# Designing an antibody against a Bradyrhizobium HdeA/HdeB protein

One arginine on a helix of this HdeA/HdeB family protein from Bradyrhizobium meets both chains of the starting antibody Fv. Alanines lie beside it, and more basic residues lie farther out.

Target sequence: MPRRMWILLLGAGLLSPIARAEESRVTVELNGIGAMTCAHWRSTATTRGEGIVWIFGFWSGLNYVAAASEQDHPNLNDKQVIAEVARICATDPSQILASAAWSAYVNSNALKK

Starting Fv: VH: EVQLVQSGAEVKKPGASVKVSCKASGYTFTDYYIYWVRQAPGQGLEWIGEIYPEFDVTNFNEKFKSRATLTVDTSTSTAYLELSSLRSEDTAVYYCARLDAITYWGQGTLVTVSS VL: DIQMTQSPSSLSASVGDRVTITCKASQNVNRAVAWFQQKPGKAPKGLIYSASNLESGVPSRFSGSGSGTDFTLTISSLQPEDFATYYCQQVRNHPYTFGQGTKVEIK

In silico complex, binder last:
Amino acid sequence: MPRRMWILLLGAGLLSPIARAEESRVTVELNGIGAMTCAHWRSTATTRGEGIVWIFGFWSGLNYVAAASEQDHPNLNDKQVIAEVARICATDPSQILASAAWSAYVNSNALKK
Amino acid sequence: EVQLVQSGAEVKKPGASVKVSCKASGYTFTDYYIYWVRQAPGQGLEWIGEIYPEFDVTNFNEKFKSRATLTVDTSTSTAYLELSSLRSEDTAVYYCARLDAITYWGQGTLVTVSS
Amino acid sequence: DIQMTQSPSSLSASVGDRVTITCKASQNVNRAVAWFQQKPGKAPKGLIYSASNLESGVPSRFSGSGSGTDFTLTISSLQPEDFATYYCQQVRNHPYTFGQGTKVEIK
């Protein structure tokens, strides 16, 4: 069985997402306040409330994808989720809220063990 | 403006507890972590822990976790550090701080532990 | 714990000199590094957040750079009020650790 024929079928522009994961910079389309900065989220009472709702939607969406993919998810309660996103936002208020929320999700899932 | 005003100096004996207060003003107290840091005489800075006032979520340096308690009173915008089972090496200036794009520090509270 | 190692531990400099202080993290801290100035008997004062962002009210002669593990605080033209001890701190992971400090002295 020639291994080159298998490689040509995959190598003809069918590089797996896994094989390219380390070097790819994925552009994510963001909607709503998640596309705004952490500083924007915390600037007013209105944006703080909007950001909390956005974070819960984002977190729930990630949990849904994890469940659909038979992956683990973090065991944080609602208050812990918001506090962790706020903590990461405080390290760099100019970062995008979605990036902080993603970091919080990944960090919290890694600590599940 | 934003201010963090701490309680006055304390002298304690070994084995006692101390409770340092940090009154915040000039911002929405519940939206930001309050840090606690100490500095022994002639030494560097050591992070003790933090509290998120809205939800009482705390994180500690493991060195202090068994002896340190962080609390807040949101009605007075005041954070508290309580350190129990004091030893002579706990002699230090204790600072509260708010970390963000602009960092605000309390003036410090000297705690002296001596027999 | 992430160790933050500052270099040098102390230095002597004259007014007008360019001063560079480095801070090395034992593991990746992204841009989550802050720099502080402390004068004897005083609370620390924030200078730089997120590795390179100058805090409001801090003179423009102060600048920060770096990401990952290697960070630098630079004072472009040292002034008399800049003689102090400088600390870096990582805020990426608990416990938030400080460097041991760099004392900047006259001469």

All structures and binding effects here are predicted, and none is an experimental finding. Numbering is sequential along each chain. Antibody residues are marked heavy or light, and unmarked residues, such as that arginine, Arg87, are the target's. Each mutant is compared with the parent sequence, the best design so far.

## The first two heavy-chain loops

What happens when heavy T28S and Y33E are made together in CDR-H1?

Prediction: The modelled interaction gets much weaker, and no reliable pose emerges. Heavy Thr28 only grazes Arg48, whereas heavy Tyr33 packs against Ala83 and Arg87 and hydrogen-bonds to the Ala83 backbone. Losing that ring is the likelier cause, though the edits are not separated.

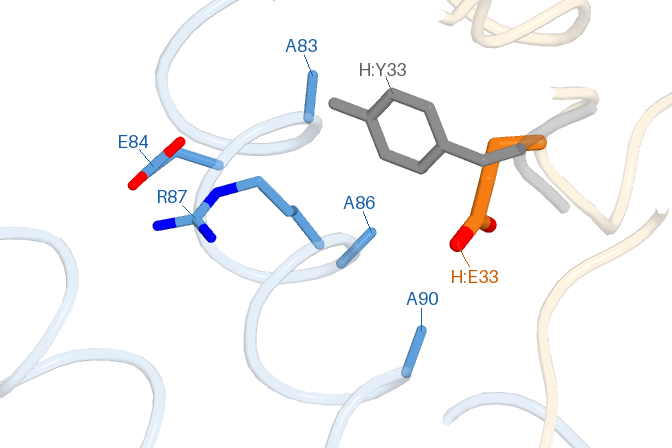
Heavy Y33E near Ala83, Glu84, Ala86, Arg87 and Ala90, with the old side chain gray, the new one orange and target residues blue. Here and below, any dashes link polar atoms that lie close in one sampled model; the discussion ignores those that don't recur across predictions.

How does heavy T28D fare with heavy F55Q in CDR-H2?

Prediction: Predicted affinity falls sharply, again without a trustworthy pose. Heavy Phe55 normally rests on Lys79 and Ile82. Polar glutamine probably covers this greasy patch poorly, although the new aspartate may share the blame.

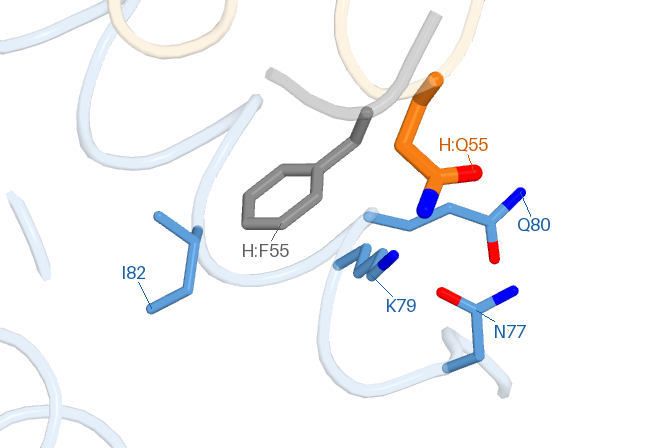
Heavy F55Q with Asn77, Lys79, Gln80 and Ile82.

## The light chain and CDR-H3

What follows from heavy T103Y in CDR-H3 and light R92N in CDR-L3?

Prediction: Predicted binding is stronger, and both edits enter the parent sequence. Light Arg92 brushes Arg87 and Asn107, while light Asn92 hydrogen-bonds to Arg87 through its backbone. Heavy Val57 gains packing on Lys79, and light Ser50 loses its bond to the Thr91 backbone. Removing a positive charge near Arg87 plausibly helps. Heavy position 103 makes no lasting contact either way, but its contribution cannot be excluded.

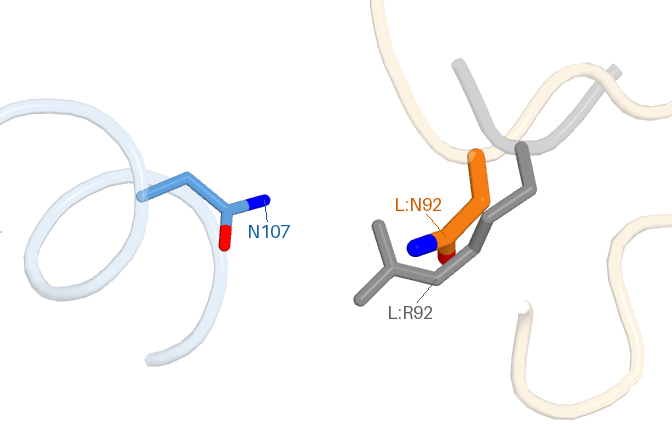
Light R92N with Asn107.

What is the effect of light S50L in CDR-L2 with light Y96R in CDR-L3?

Prediction: The pair is computed to be unfavorable. Leucine cannot keep light Ser50's hydrogen bond to Asp92 and only skims Thr91. Light Arg96 packs on Arg87, putting like charges together where tyrosine offers a hydrogen bond. Heavy Tyr33's bond to Ala83 and heavy Asp100's salt bridge to Arg42 also disappear.

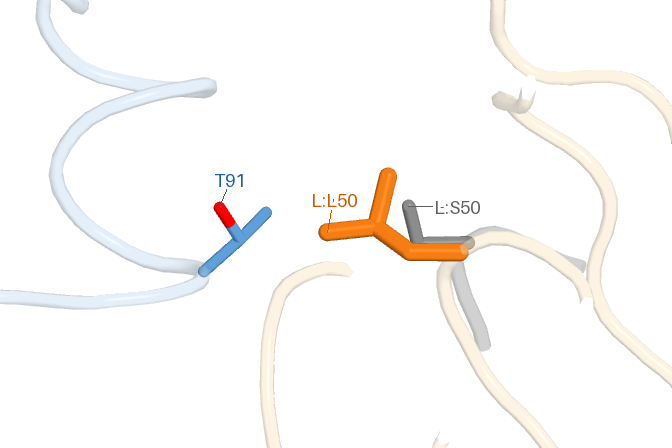
Light S50L with Thr91, the old binder overlaid on the new pose.

What does heavy D100G do in CDR-H3?

Prediction: Predicted affinity rises, and the edit is carried forward. Heavy Asp100 forms a salt bridge with Arg42 and packs on Ala90, while glycine just grazes Ala90 and Thr91. The pose shifts, however: heavy Asp31 takes up Arg42, heavy Glu50 pairs with Arg87, and heavy Tyr32 settles on Ala90. The bond from heavy Tyr33 to Ala83 is lost, as are heavy Ala101's packing on Pro93 and light Ser50's bond to Asp92. Removing a side chain seems to allow a better overall fit.

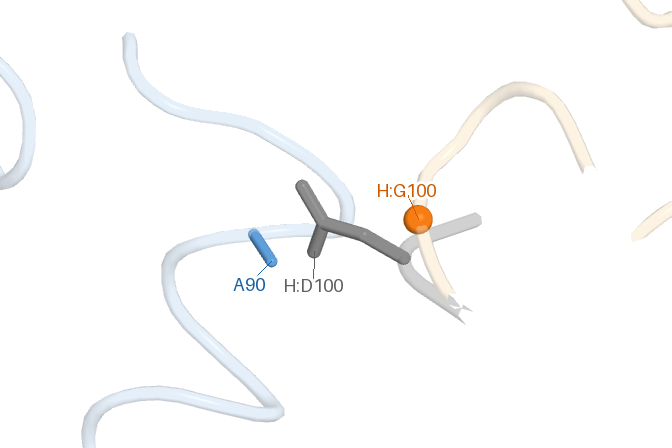
Heavy D100G with Ala90, the old binder overlaid on the new pose.

How does light H94Y affect the CDR-L3 contacts?

Prediction: Predicted binding is about the same, so the parent sequence stands. Histidine touches Arg87 and Leu111 only faintly. Tyrosine hydrogen-bonds to Arg87, but light Asn93 stops packing on Leu111, which may cancel the gain.

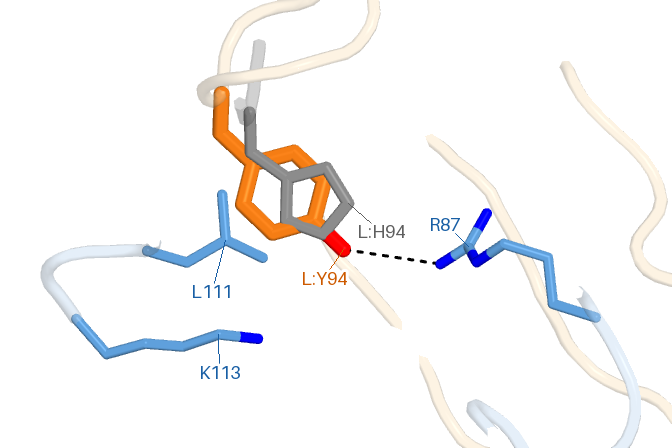
Light H94Y with Arg87, Leu111 and Lys113.

## Heavy-chain contacts with Arg42 and the Ala83 helix

What comes of heavy D31E in CDR-H1 and heavy E54S in CDR-H2?

Prediction: The mutant underperforms in silico. In the parent sequence, heavy Asp31 forms salt bridges with Arg42 and Arg48, and heavy Glu54 with Arg42. The longer heavy Glu31 manages only a backbone hydrogen bond to Arg42, and serine makes no lasting contact. Heavy Tyr52 also releases Arg42. These arginines appear to need well-placed carboxylates.

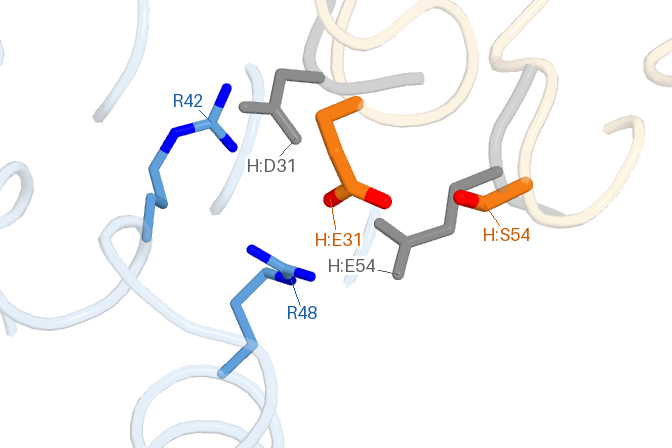
Heavy D31E and E54S with Arg42 and Arg48.

What about heavy Y52T alone, in CDR-H2?

Prediction: Predicted binding is far weaker, with no dependable pose. Heavy Tyr52 lies over Ala83 and Ala86 and hydrogen-bonds to Arg42. Threonine keeps a hydroxyl but is presumably too short for either job.

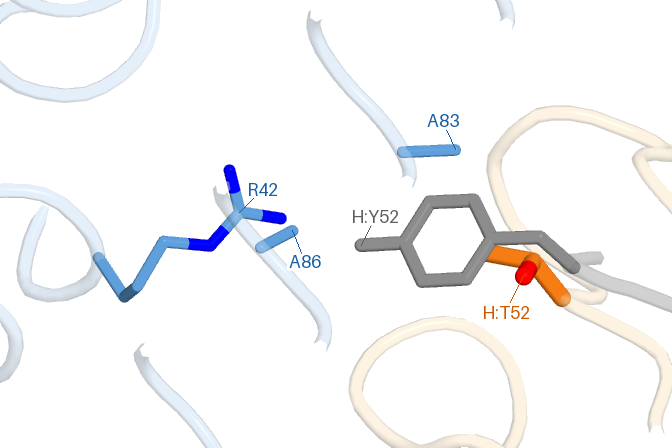
Heavy Y52T with Arg42, Ala83 and Ala86.

How do heavy E50D and Y52F compare in the same loop?

Prediction: Predicted affinity holds roughly steady, and neither edit is kept. Aspartate preserves the salt bridge with Arg87. Phenylalanine gives up the bond to Arg42 but still covers Ala83 and Ala86. Set beside the threonine result, this suggests that the ring matters more than the hydroxyl.

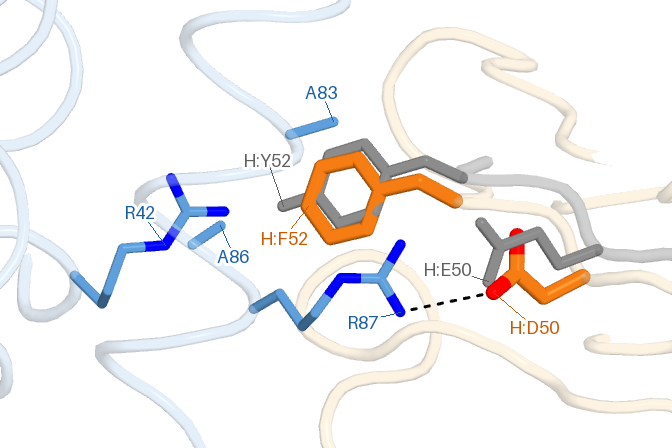
Heavy Y52F and E50D with Arg42, Ala83, Ala86 and Arg87.

What results from heavy Y33F in CDR-H1 with heavy N59Y in CDR-H2?

Prediction: The modelled interaction gets stronger, and both edits join the parent sequence. Phenylalanine packs on Ala83 and Arg87 just like the tyrosine, whose hydrogen bond is already gone in this pose. Heavy Asn59 merely brushes Arg87, whereas heavy Tyr59 reaches Glu84 with a hydrogen bond. That bond is a plausible source of the gain, but neither edit is tested alone.

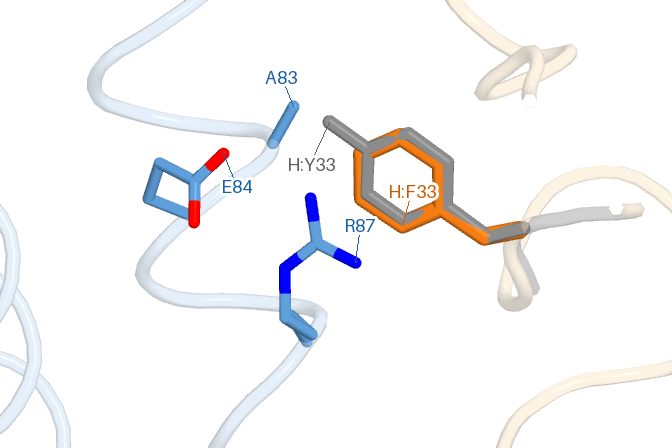
Heavy Y33F with Ala83, Glu84 and Arg87.

## Light position 96 and the heavy-chain loops

What happens with heavy F55Y and light Y96V?

Prediction: Predicted affinity falls. Heavy Tyr55 keeps the packing on Lys79 and Ile82, but light Val96 loses tyrosine's hydrogen bond to Arg87. The pose moves, bringing heavy Leu99 onto Thr91 and light Ser50 onto Asp92. It gives up the salt bridges of heavy Glu50 and Glu54 and the bond from heavy Tyr59 to Glu84. The short valine is the more likely culprit.

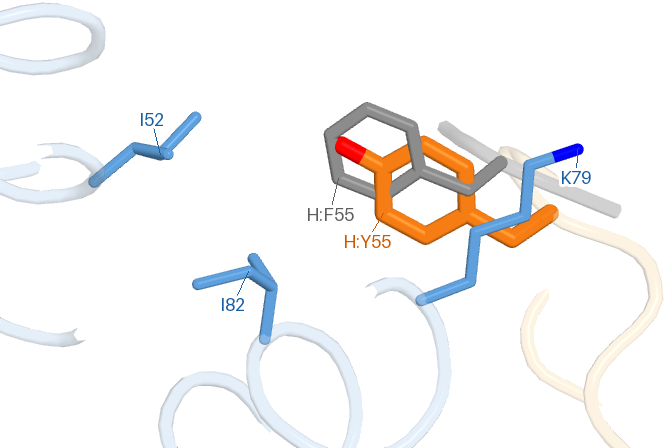
Heavy F55Y with Ile52, Lys79 and Ile82.

How does heavy A101R in CDR-H3 fare with light Y96Q?

Prediction: This combination is computed to be unfavorable. Heavy Arg101 retains alanine's packing on Thr91 and adds a backbone-to-backbone hydrogen bond with Ala90. Light Asn30 and Asn92 gain bonds to Asn107, and the light Val91 backbone to Arg87. Yet light Gln96 hardly reaches Arg87, and heavy Glu50 and Tyr59 lose their partners, Arg87 and Glu84. The added bonds apparently cannot make up for these.

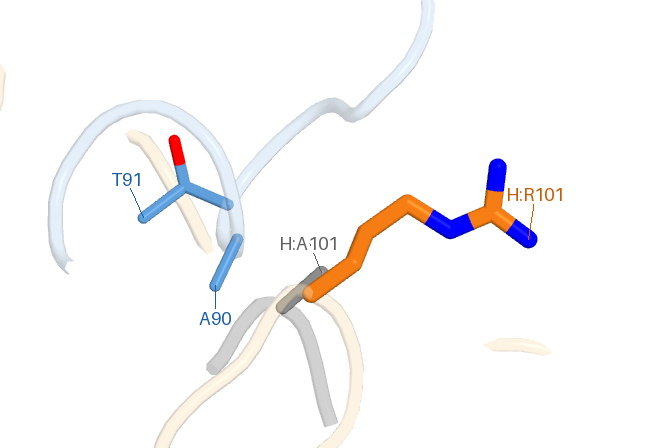
Heavy A101R with Ala90 and Thr91.

And if light Y96Q is paired with heavy T28D?

Prediction: Predicted binding is weaker. Heavy Asp28 forms no salt bridge with Arg48, which threonine grazes, and glutamine again barely meets Arg87. In the shifted pose, heavy Ala101 trades Thr91 for Pro93, light Ser50 engages Asp92, and heavy Tyr59 loses Glu84. Every replacement of light Tyr96 accompanies a predicted loss, which suggests its bond to Arg87 matters, though each comes with a second edit.

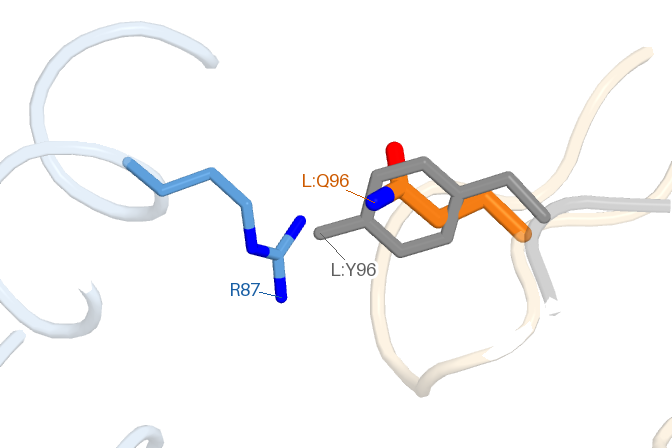
Light Y96Q with Arg87, the old binder overlaid on the new pose.

## The center and rim of the interface

What do heavy L99N in CDR-H3 and light N30G in CDR-L1 change?

Prediction: The modelled interaction is essentially unchanged, and the parent sequence stays. Heavy position 99 skims Arg87 and Ala90 with either side chain, and light position 30 has no lasting contact before or after. There seems little here to gain or lose.

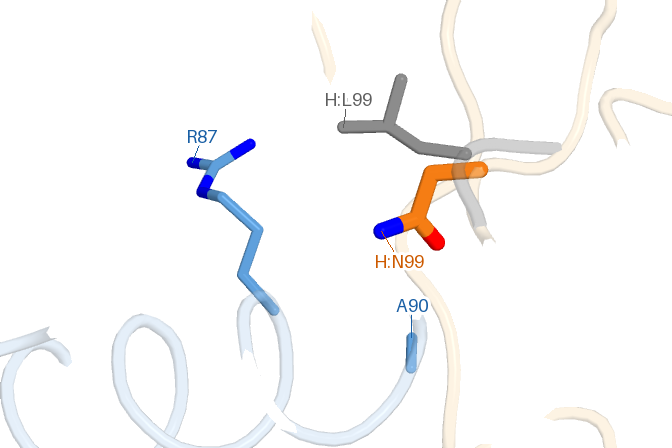
Heavy L99N with Arg87 and Ala90.

What is the effect of heavy Y52I and Y59V in CDR-H2?

Prediction: The mutant underperforms badly in silico. Isoleucine only grazes Ala83, giving up Ala86 and Arg42, and valine loses the bond to Glu84. As the pose shifts, heavy Phe55 gains Ala83 and light Ser50 gains Asp92, but heavy Asp31 loses Arg42, heavy Tyr32 leaves Ala90 and heavy Phe33 leaves Ala83. Together with the threonine and phenylalanine results, this suggests heavy position 52 needs a flat ring, and hydrophobicity alone falls short.

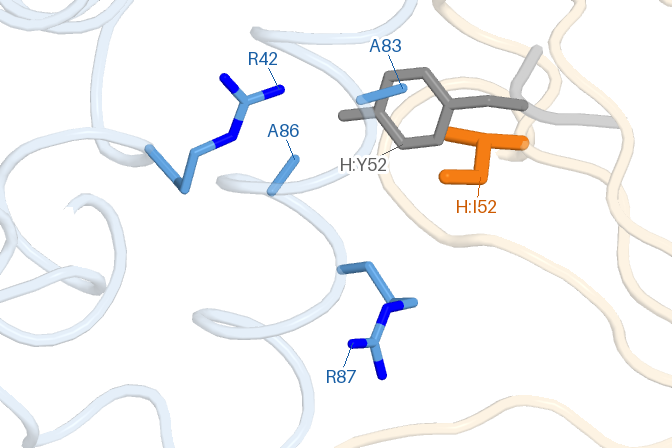
Heavy Y52I with Arg42, Ala83, Ala86 and Arg87.

What does light V91L do in CDR-L3?

Prediction: Predicted affinity is about level, and the edit is not kept. Neither side chain stays in touch with the target in this pose, so the extra carbon probably has nothing to pack against.

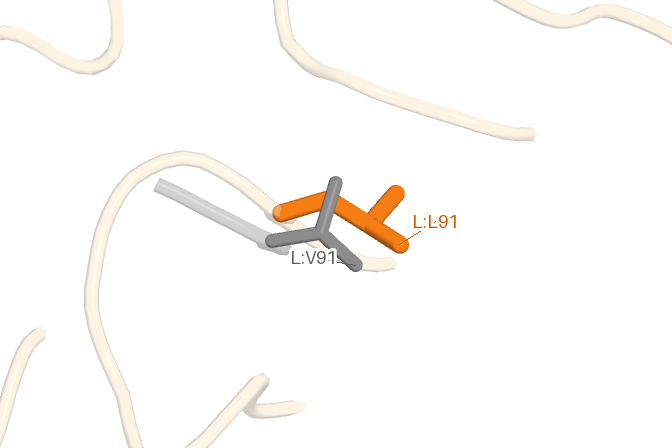
Light V91L, with no target residue near enough to draw.

## What the target wants from a binder

The best design carries heavy Y33F, N59Y, D100G and T103Y with light R92N. Its predicted binding is far stronger than that of the starting Fv, and its interface is modelled with confidence.

Final Fv: VH: EVQLVQSGAEVKKPGASVKVSCKASGYTFTDYFIYWVRQAPGQGLEWIGEIYPEFDVTYFNEKFKSRATLTVDTSTSTAYLELSSLRSEDTAVYYCARLGAIYYWGQGTLVTVSS VL: DIQMTQSPSSLSASVGDRVTITCKASQNVNRAVAWFQQKPGKAPKGLIYSASNLESGVPSRFSGSGSGTDFTLTISSLQPEDFATYYCQQVNNHPYTFGQGTKVEIK

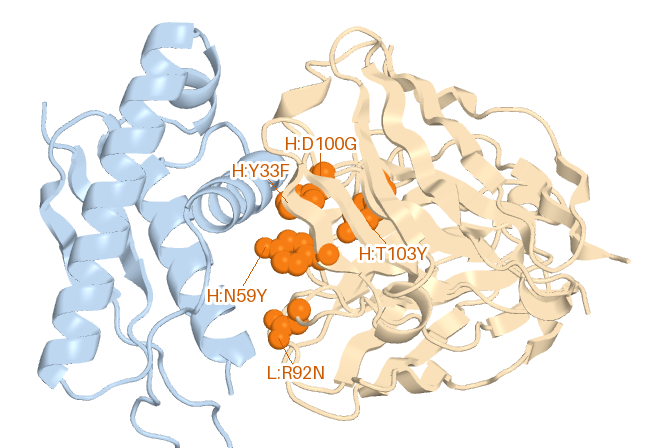
The final complex, with the target pale blue, the binder pale orange and side chains that differ from the start as orange spheres.

The predictions favor aromatic rings along the target helix: heavy Phe33 on Ala83 and Arg87, tyrosine or phenylalanine at heavy 52 over Ala83 and Ala86, and heavy Phe55 on Lys79 and Ile82. Heavy Tyr59 adds a hydrogen bond to Glu84.

They also favor polar partners for the arginines. Arg87 takes an acid at heavy 50 and a hydrogen bond from light Tyr96. Arg42 pairs with heavy Asp31 and Glu54, and Arg48 with heavy Asp31. Glycine at heavy 100 appears to permit this arrangement.

The models argue against replacing those rings with small or non-aromatic side chains, placing positive charge beside Arg87, or gaining peripheral hydrogen bonds at the expense of central contacts.